The starting design is a helical minibinder of 67 residues that lays its first and fourth helices against a response regulator from Pseudomonadota.

Target sequence: MFWIKRGELAMHRIAHVEDDSDIRDTVSRILTVAGYTVDSYETHSDFIKALDDATLPDLAILDVMVESMDAGLDTYEEMRKRFPGIRVIFLTSLGEMILPYFSGEAHDWVCIVEKPVDPESLLAIIRSRLDSIKAETSPA

Starting binder: SETALERAERIAARFGPPAVRVIRAFADNPGMSRERRREILDRELDDPVAWLFVLLGVIAVQEERQQ

Helix 4 supplies a hydrophobic face, running from binder Pro48 to Ile59, that covers target residues including Val64, Met69, Phe90, Ile98 and Phe102. On helix 1, binder Ile11 and Phe15 rest against target Met69 and Leu73, while binder Arg10 and Arg14 pair with the target's acidic Asp70, Asp74 and Glu77. All structures and outcomes here are computed, and none has been confirmed by experiment. Each trial mutates the parent, meaning the best design so far.

Problem: What does Arg38Lys do in binder helix 3?

Solution: It is computed to be favorable. The arginine only grazed target Met97, whereas the lysine lies against target Tyr101, as binder Arg34 now does too. The charge is unchanged, so the gain may come from a better seating of helix 3 on that ring. Lys38 is carried forward.

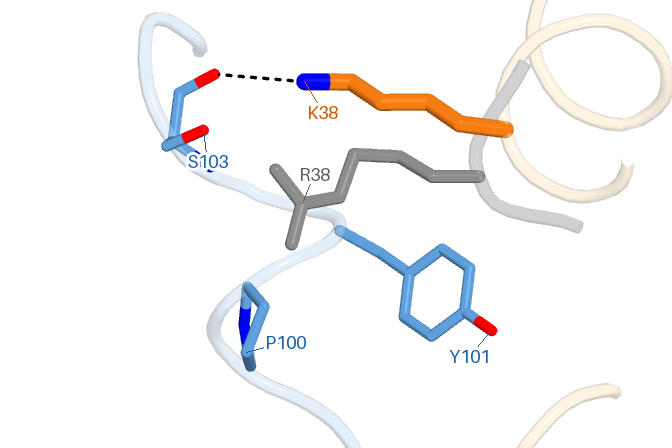
Arg38Lys near target Pro100, Tyr101 and Ser103, with the old side chain overlaid in gray, the new one in orange and target residues in blue. In every panel, a dashed line is a polar contact in that particular model; the description keeps to bonds found in a majority of the models.

Problem: How does Leu55Tyr fare in helix 4?

Solution: This mutation is computed to be unfavorable. The side chain trades target Ile98 and Tyr101 for Leu94 and Met97, and binder Arg34 and Lys38 both let go of that tyrosine. The larger ring seems to disturb the seating of helix 3, and Leu55 stays.

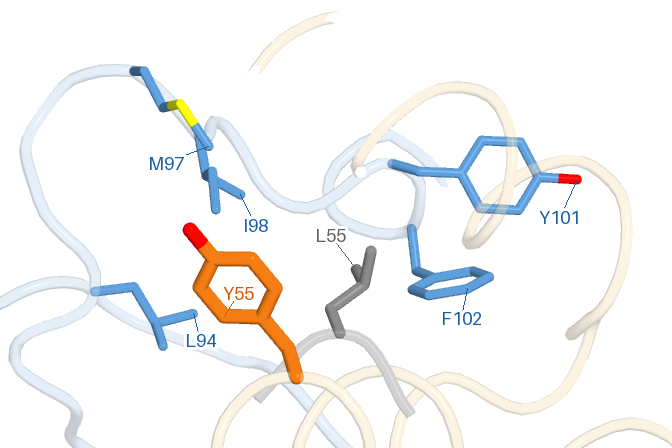
Leu55Tyr among target Leu94, Met97, Ile98 and Tyr101.

Problem: What happens when Arg34Phe and Arg37Glu are made together in helix 3?

Solution: The pair is computed to be about neutral. Both arginines touched target Tyr101, while Phe34 meets target Met97 and Glu37 hardly reaches it. The arginine contacts appear replaceable, but the parent is kept.

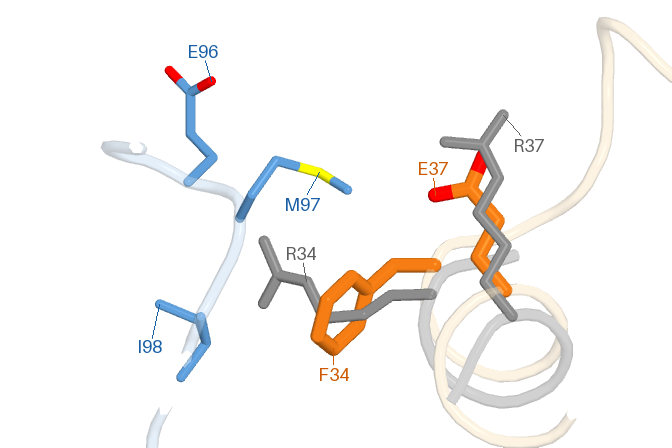
Arg34Phe and Arg37Glu beside target Glu96, Met97 and Ile98, with the old binder overlaid.

Problem: What is the effect of Leu52Trp, in the middle of helix 4?

Solution: It is computed to be strongly unfavorable. Tryptophan retains the leucine's partners, target Phe90, Ile98 and Ile112, and adds Thr92 and Phe102. However, binder Pro48 and Val49 lose target Val110, and Val49 also loses target Phe90. The bulky ring probably lifts its neighbors away, so Leu52 remains.

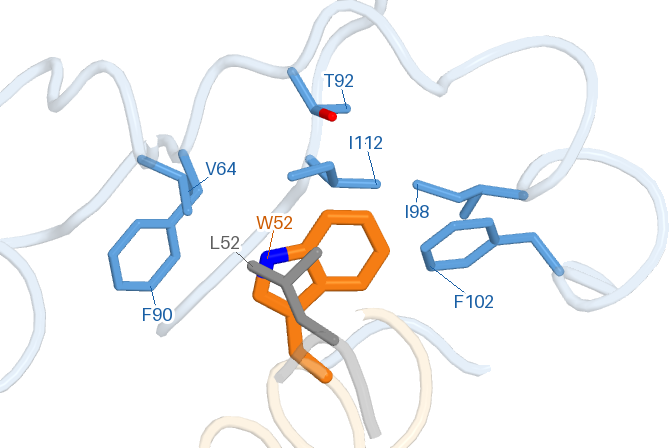
Leu52Trp among target Phe90, Thr92, Ile98, Phe102 and Ile112.

Problem: How does helix 1 respond to Arg14His?

Solution: The change is computed to be unfavorable by a wide margin. Arginine formed salt bridges with target Asp70, Asp74 and Glu77 while leaning on Leu73. Histidine, shorter and mostly uncharged, keeps only the leucine contact. The missing charge pairing likely explains the loss, and Arg14 is retained.

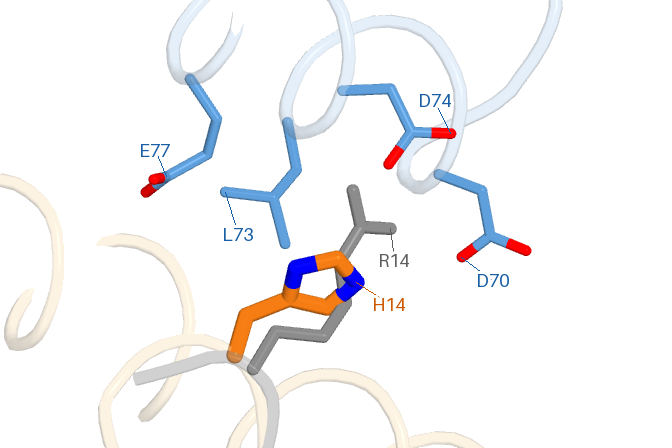
Arg14His facing target Asp70, Leu73, Asp74 and Glu77.

Problem: What comes of Leu41Met in helix 3?

Solution: It is computed to be unfavorable and is dropped. Leucine rested on target Tyr101, but methionine finds no lasting partner, and binder Ile59 slips off target Ile98. A branched side chain may support the tyrosine better than a flexible one.

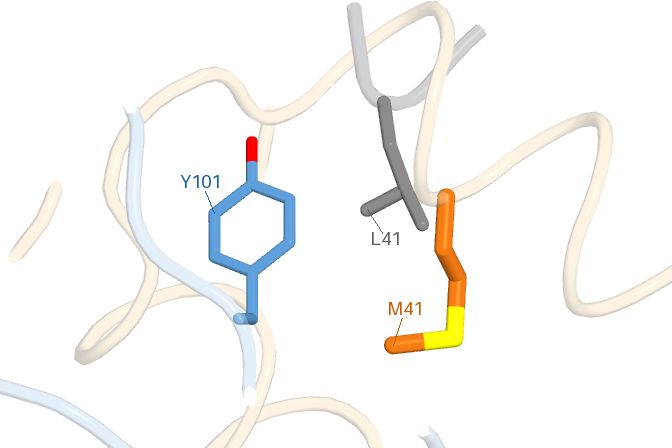
Leu41Met near target Tyr101.

Problem: What does Val49Tyr do near the start of helix 4?

Solution: The mutation is computed to be highly unfavorable. Valine nestled among target Tyr76, Phe90 and Val110. With tyrosine, the binder adopts a different pose, placing this residue against target Ile30, Pro119, Glu120 and Leu123. The original niche presumably lacks room for a ring, and Val49 stays.

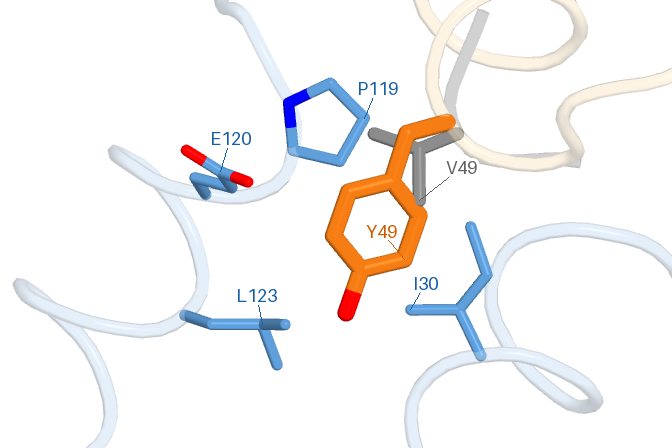
Val49Tyr with target Ile30, Pro119, Glu120 and Leu123, with the old binder overlaid.

Problem: How do Asp46Tyr, in the loop before helix 4, and Phe53Glu, within that helix, fare together?

Solution: They are computed to be strongly unfavorable, and the binder can no longer be placed reliably. In the parent, which is kept, Asp46 only brushes target His107, while Phe53 covers target Val64, Met69 and Leu73. Burying a charge on that greasy patch is a plausible cause, though the mutations are not tested separately.

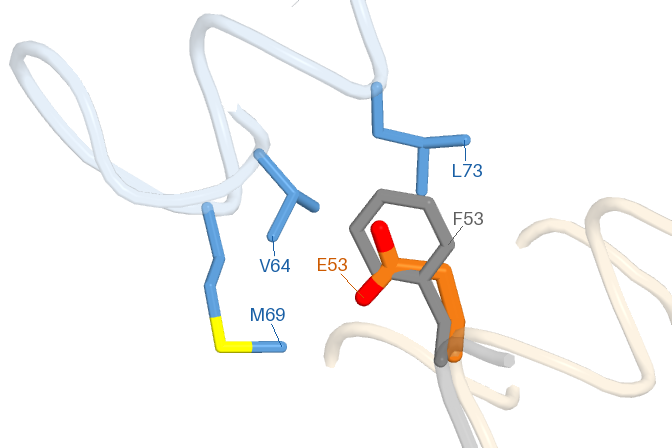
Phe53Glu laid onto the parent's pose beside target Val64, Met69 and Leu73.

Problem: What about Leu56Phe, further along helix 4?

Solution: Its effect is computed to be very unfavorable. The ring still reaches target Val64, Met69 and Leu94, but gives up Ile98 and picks up Met65 and Thr92. Leucine may fit the surface better, although these contacts do not explain so large a loss. Leu56 is kept.

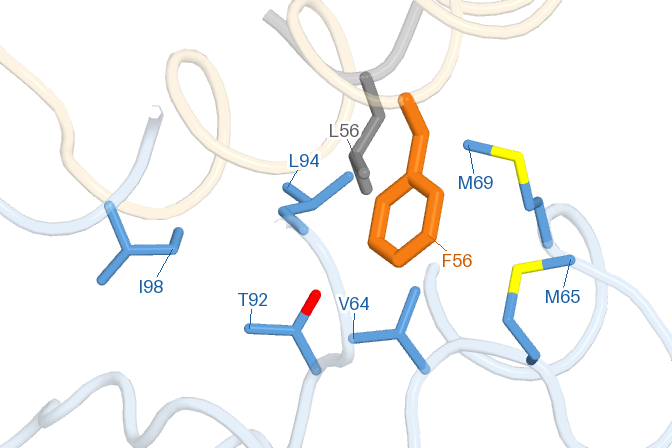
Leu56Phe among target Val64, Met65, Met69, Thr92, Leu94 and Ile98.

Problem: What follows from combining Arg14Tyr in helix 1 with Val49Phe in helix 4?

Solution: The combination is computed to be highly unfavorable and is discarded. No dependable pose emerges. The pair removes the charge that engaged target Asp70, Asp74 and Glu77, and puts a ring where valine met target Tyr76, Phe90 and Val110. Earlier trials suggest that either could hurt.

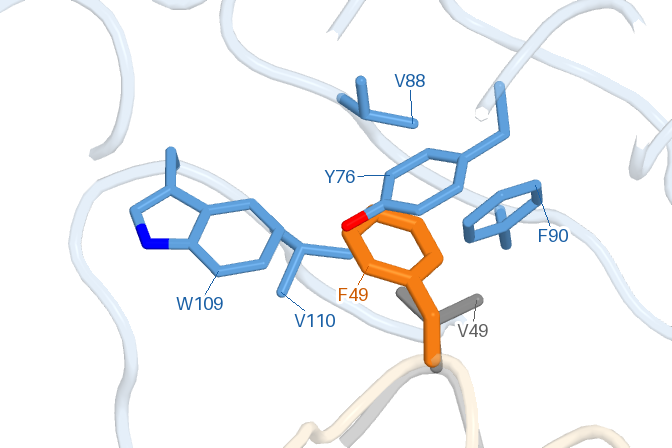
Val49Phe laid onto the parent's pose near target Tyr76, Phe90 and Val110.

Problem: How does Phe15Arg fare in helix 1?

Solution: It is computed to be strongly unfavorable, leaving the binder's position uncertain. Phenylalanine lay against target Leu73, and a charged side chain is probably a poor substitute for that flat, nonpolar cover, even with acidic residues nearby. Phe15 stays.

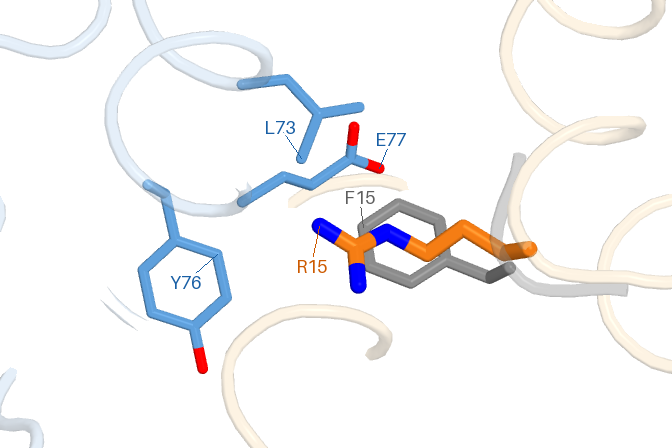
Phe15Arg laid onto the parent's pose near target Leu73, Tyr76 and Glu77.

Problem: What does Ile11Leu do, a turn earlier in helix 1?

Solution: This swap is computed to be favorable. Leucine preserves the contact with target Met69 and also reaches Asp70, although binder Arg14 loses its salt bridge to that aspartate. Moving the branch away from the backbone may suit both the helix and the local packing. Leu11 joins Lys38 in the parent.

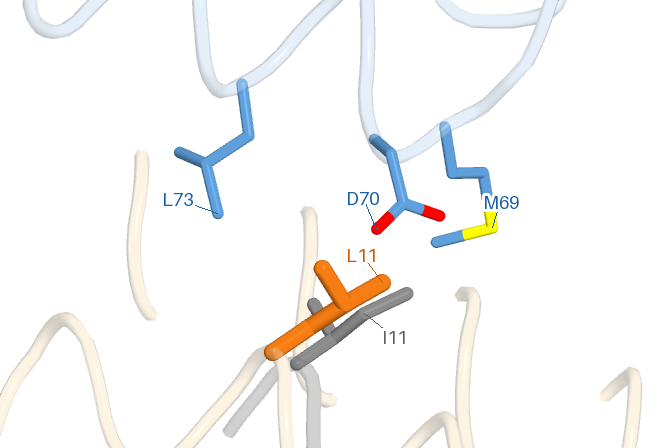
Ile11Leu beside target Met69, Asp70 and Leu73.

Problem: What is the result of Phe15Leu?

Solution: It is computed to be very unfavorable and is set aside. The parent's ring touches target Leu73, but the variant has no trustworthy placement. Since arginine also fared badly, this position seems to need the size or flat shape of phenylalanine as well as its hydrophobicity.

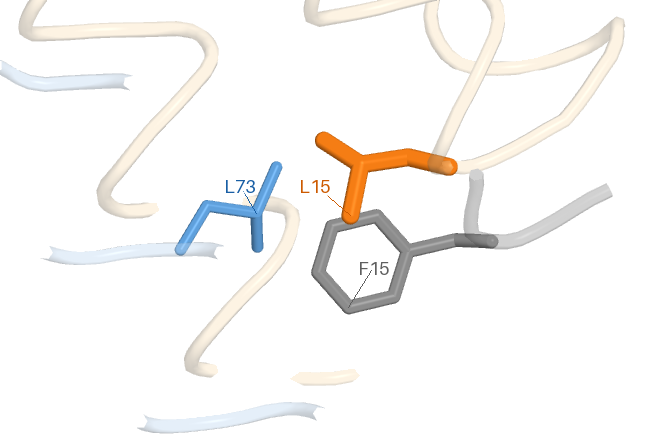
Phe15Leu near target Leu73.

Problem: How does helix 4 take Phe53Tyr together with Leu55Ser?

Solution: The pair is computed to be strongly unfavorable, with no clear binding arrangement. Tyrosine brings a hydroxyl to the position facing target Val64, Met69 and Leu73, while serine strips away nonpolar surface that met target Ile98 and Tyr101. Either increase in polarity could be responsible. The parent stands.

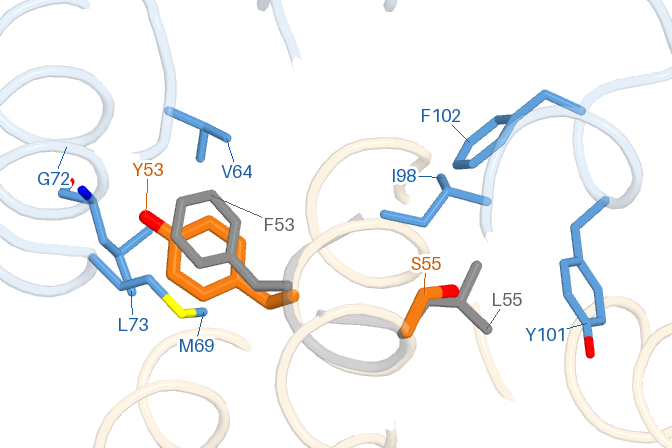
Phe53Tyr and Leu55Ser laid onto the parent's pose near target Val64, Met69, Leu73, Ile98 and Tyr101.

Problem: What does Leu52Ile change?

Solution: The isomer is computed to be unfavorable. It keeps target Phe90 and Ile112 but exchanges Ile98 for Phe102, and binder Ile59 also loses target Ile98. Taken with the tryptophan result, this suggests a site sensitive to shape as well as size. Leu52 remains.

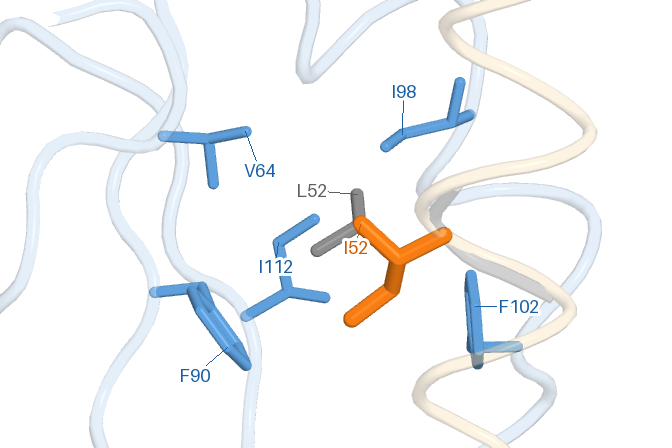
Leu52Ile among target Phe90, Ile98, Phe102 and Ile112.

Problem: What happens when Leu11Arg accompanies Leu56Phe?

Solution: Together they are computed to be unfavorable, and neither is kept. Arg11 leaves target Met69 and forms salt bridges with Asp70 and Asp74, while Phe56 adds target Leu73. The pose shifts, so that binder Arg10 loses target Asp70, and binder Arg14 and Phe15 lose target Leu73. The new contacts appear to displace useful old ones.

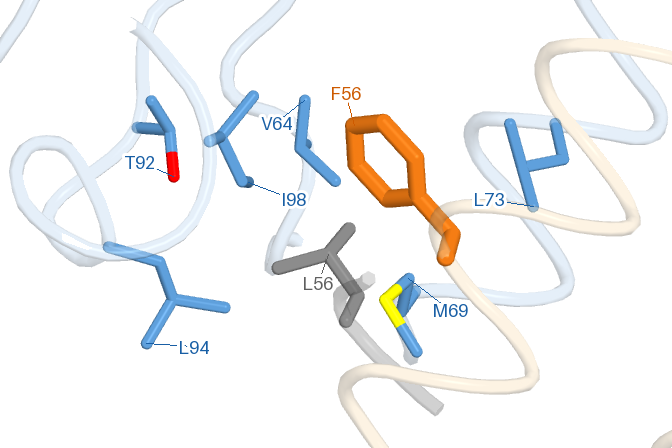
Leu56Phe among target Val64, Met69, Leu73 and Ile98.

Problem: What does Arg14Lys do in helix 1?

Solution: It is computed to be highly unfavorable and is not kept. Arginine lies on target Leu73 and pairs with Asp74 and Glu77, whereas the lysine variant cannot be positioned reliably. Charge alone seems insufficient, so arginine's reach and broad hydrogen-bonding tip probably matter.

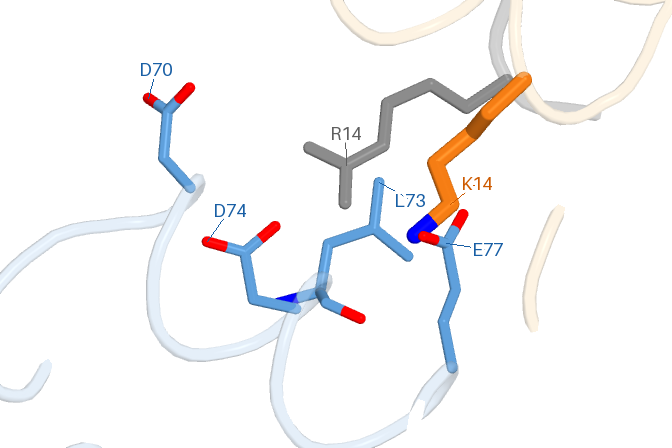
Arg14Lys laid onto the parent's pose near target Asp70, Leu73, Asp74 and Glu77.

Problem: How do Trp51Arg and Phe53Trp fare together in helix 4?

Solution: They are computed to be favorable. Where Trp51 lay against target Tyr101 and Phe102, Arg51 hydrogen-bonds to the tyrosine's backbone and still touches the phenylalanine. Trp53 gives up target Val64, keeps Leu73, gains Gly72 and Phe90, and hydrogen-bonds to the backbone of Met69. Combining packing with backbone hydrogen bonds may be the advantage, though neither mutation can be credited alone. Both are carried forward.

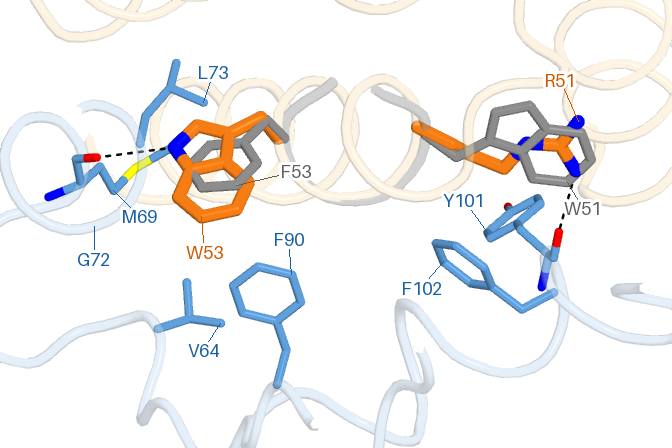
Trp51Arg and Phe53Trp with target Met69, Gly72, Leu73, Phe90, Tyr101 and Phe102.

Problem: What does Arg34Leu do in helix 3?

Solution: It is computed to make little difference. Leucine keeps target Tyr101 and loses Pro100. As in the trial with phenylalanine here, the arginine seems dispensable, but the parent is unchanged.

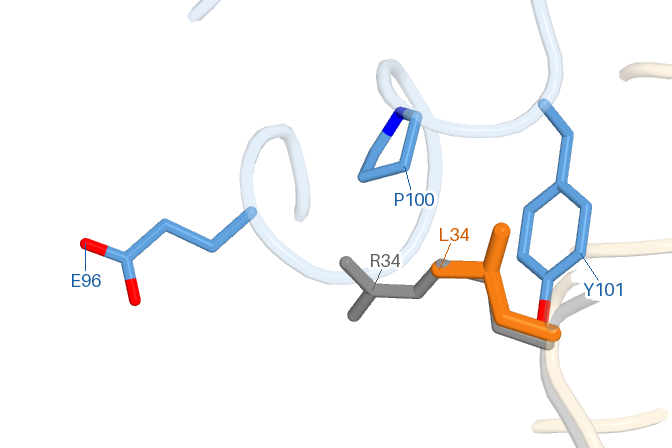
Arg34Leu near target Glu96, Pro100 and Tyr101.

The best design overall carries Ile11Leu, Arg38Lys, Trp51Arg and Phe53Trp. It is computed to be far more favorable than the start, with a confidently predicted interface.

Final binder: SETALERAERLAARFGPPAVRVIRAFADNPGMSRERRKEILDRELDDPVARLWVLLGVIAVQEERQQ

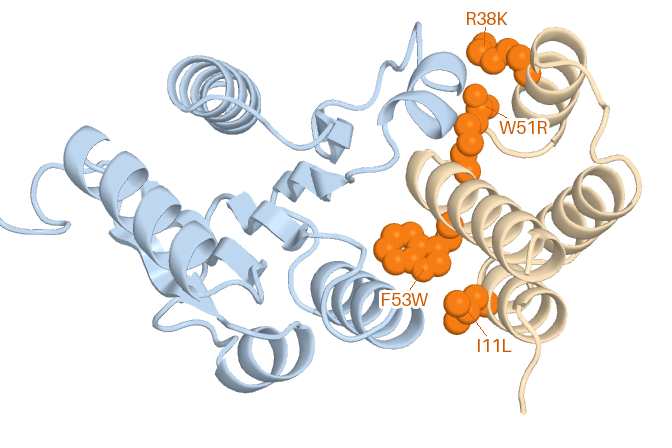
The final complex, with the target in pale blue, the binder in pale orange and the mutated side chains as orange spheres.

For this target, the predictions favor a closely fitted hydrophobic face on binder helix 4. That means a small Val49 against target Tyr76, Phe90 and Val110, and leucines at binder positions 52, 55 and 56 around target Ile98. Binder Arg51 and Trp53, favored as a pair, add hydrogen bonds to the target's backbone. On helix 1, the preferred residues are Leu11 and Phe15 over target Leu73, and Arg14 beside target Asp74 and Glu77. On helix 3, Lys38 and Leu41 support target Tyr101, while binder position 34 tolerates change.

The predictions argue against aromatic rings in place of binder Val49, Leu52, Leu55 or Leu56, and suggest caution about making that face more polar. They also warn against assuming that a similar side chain will do, above all at binder Arg14 and Phe15.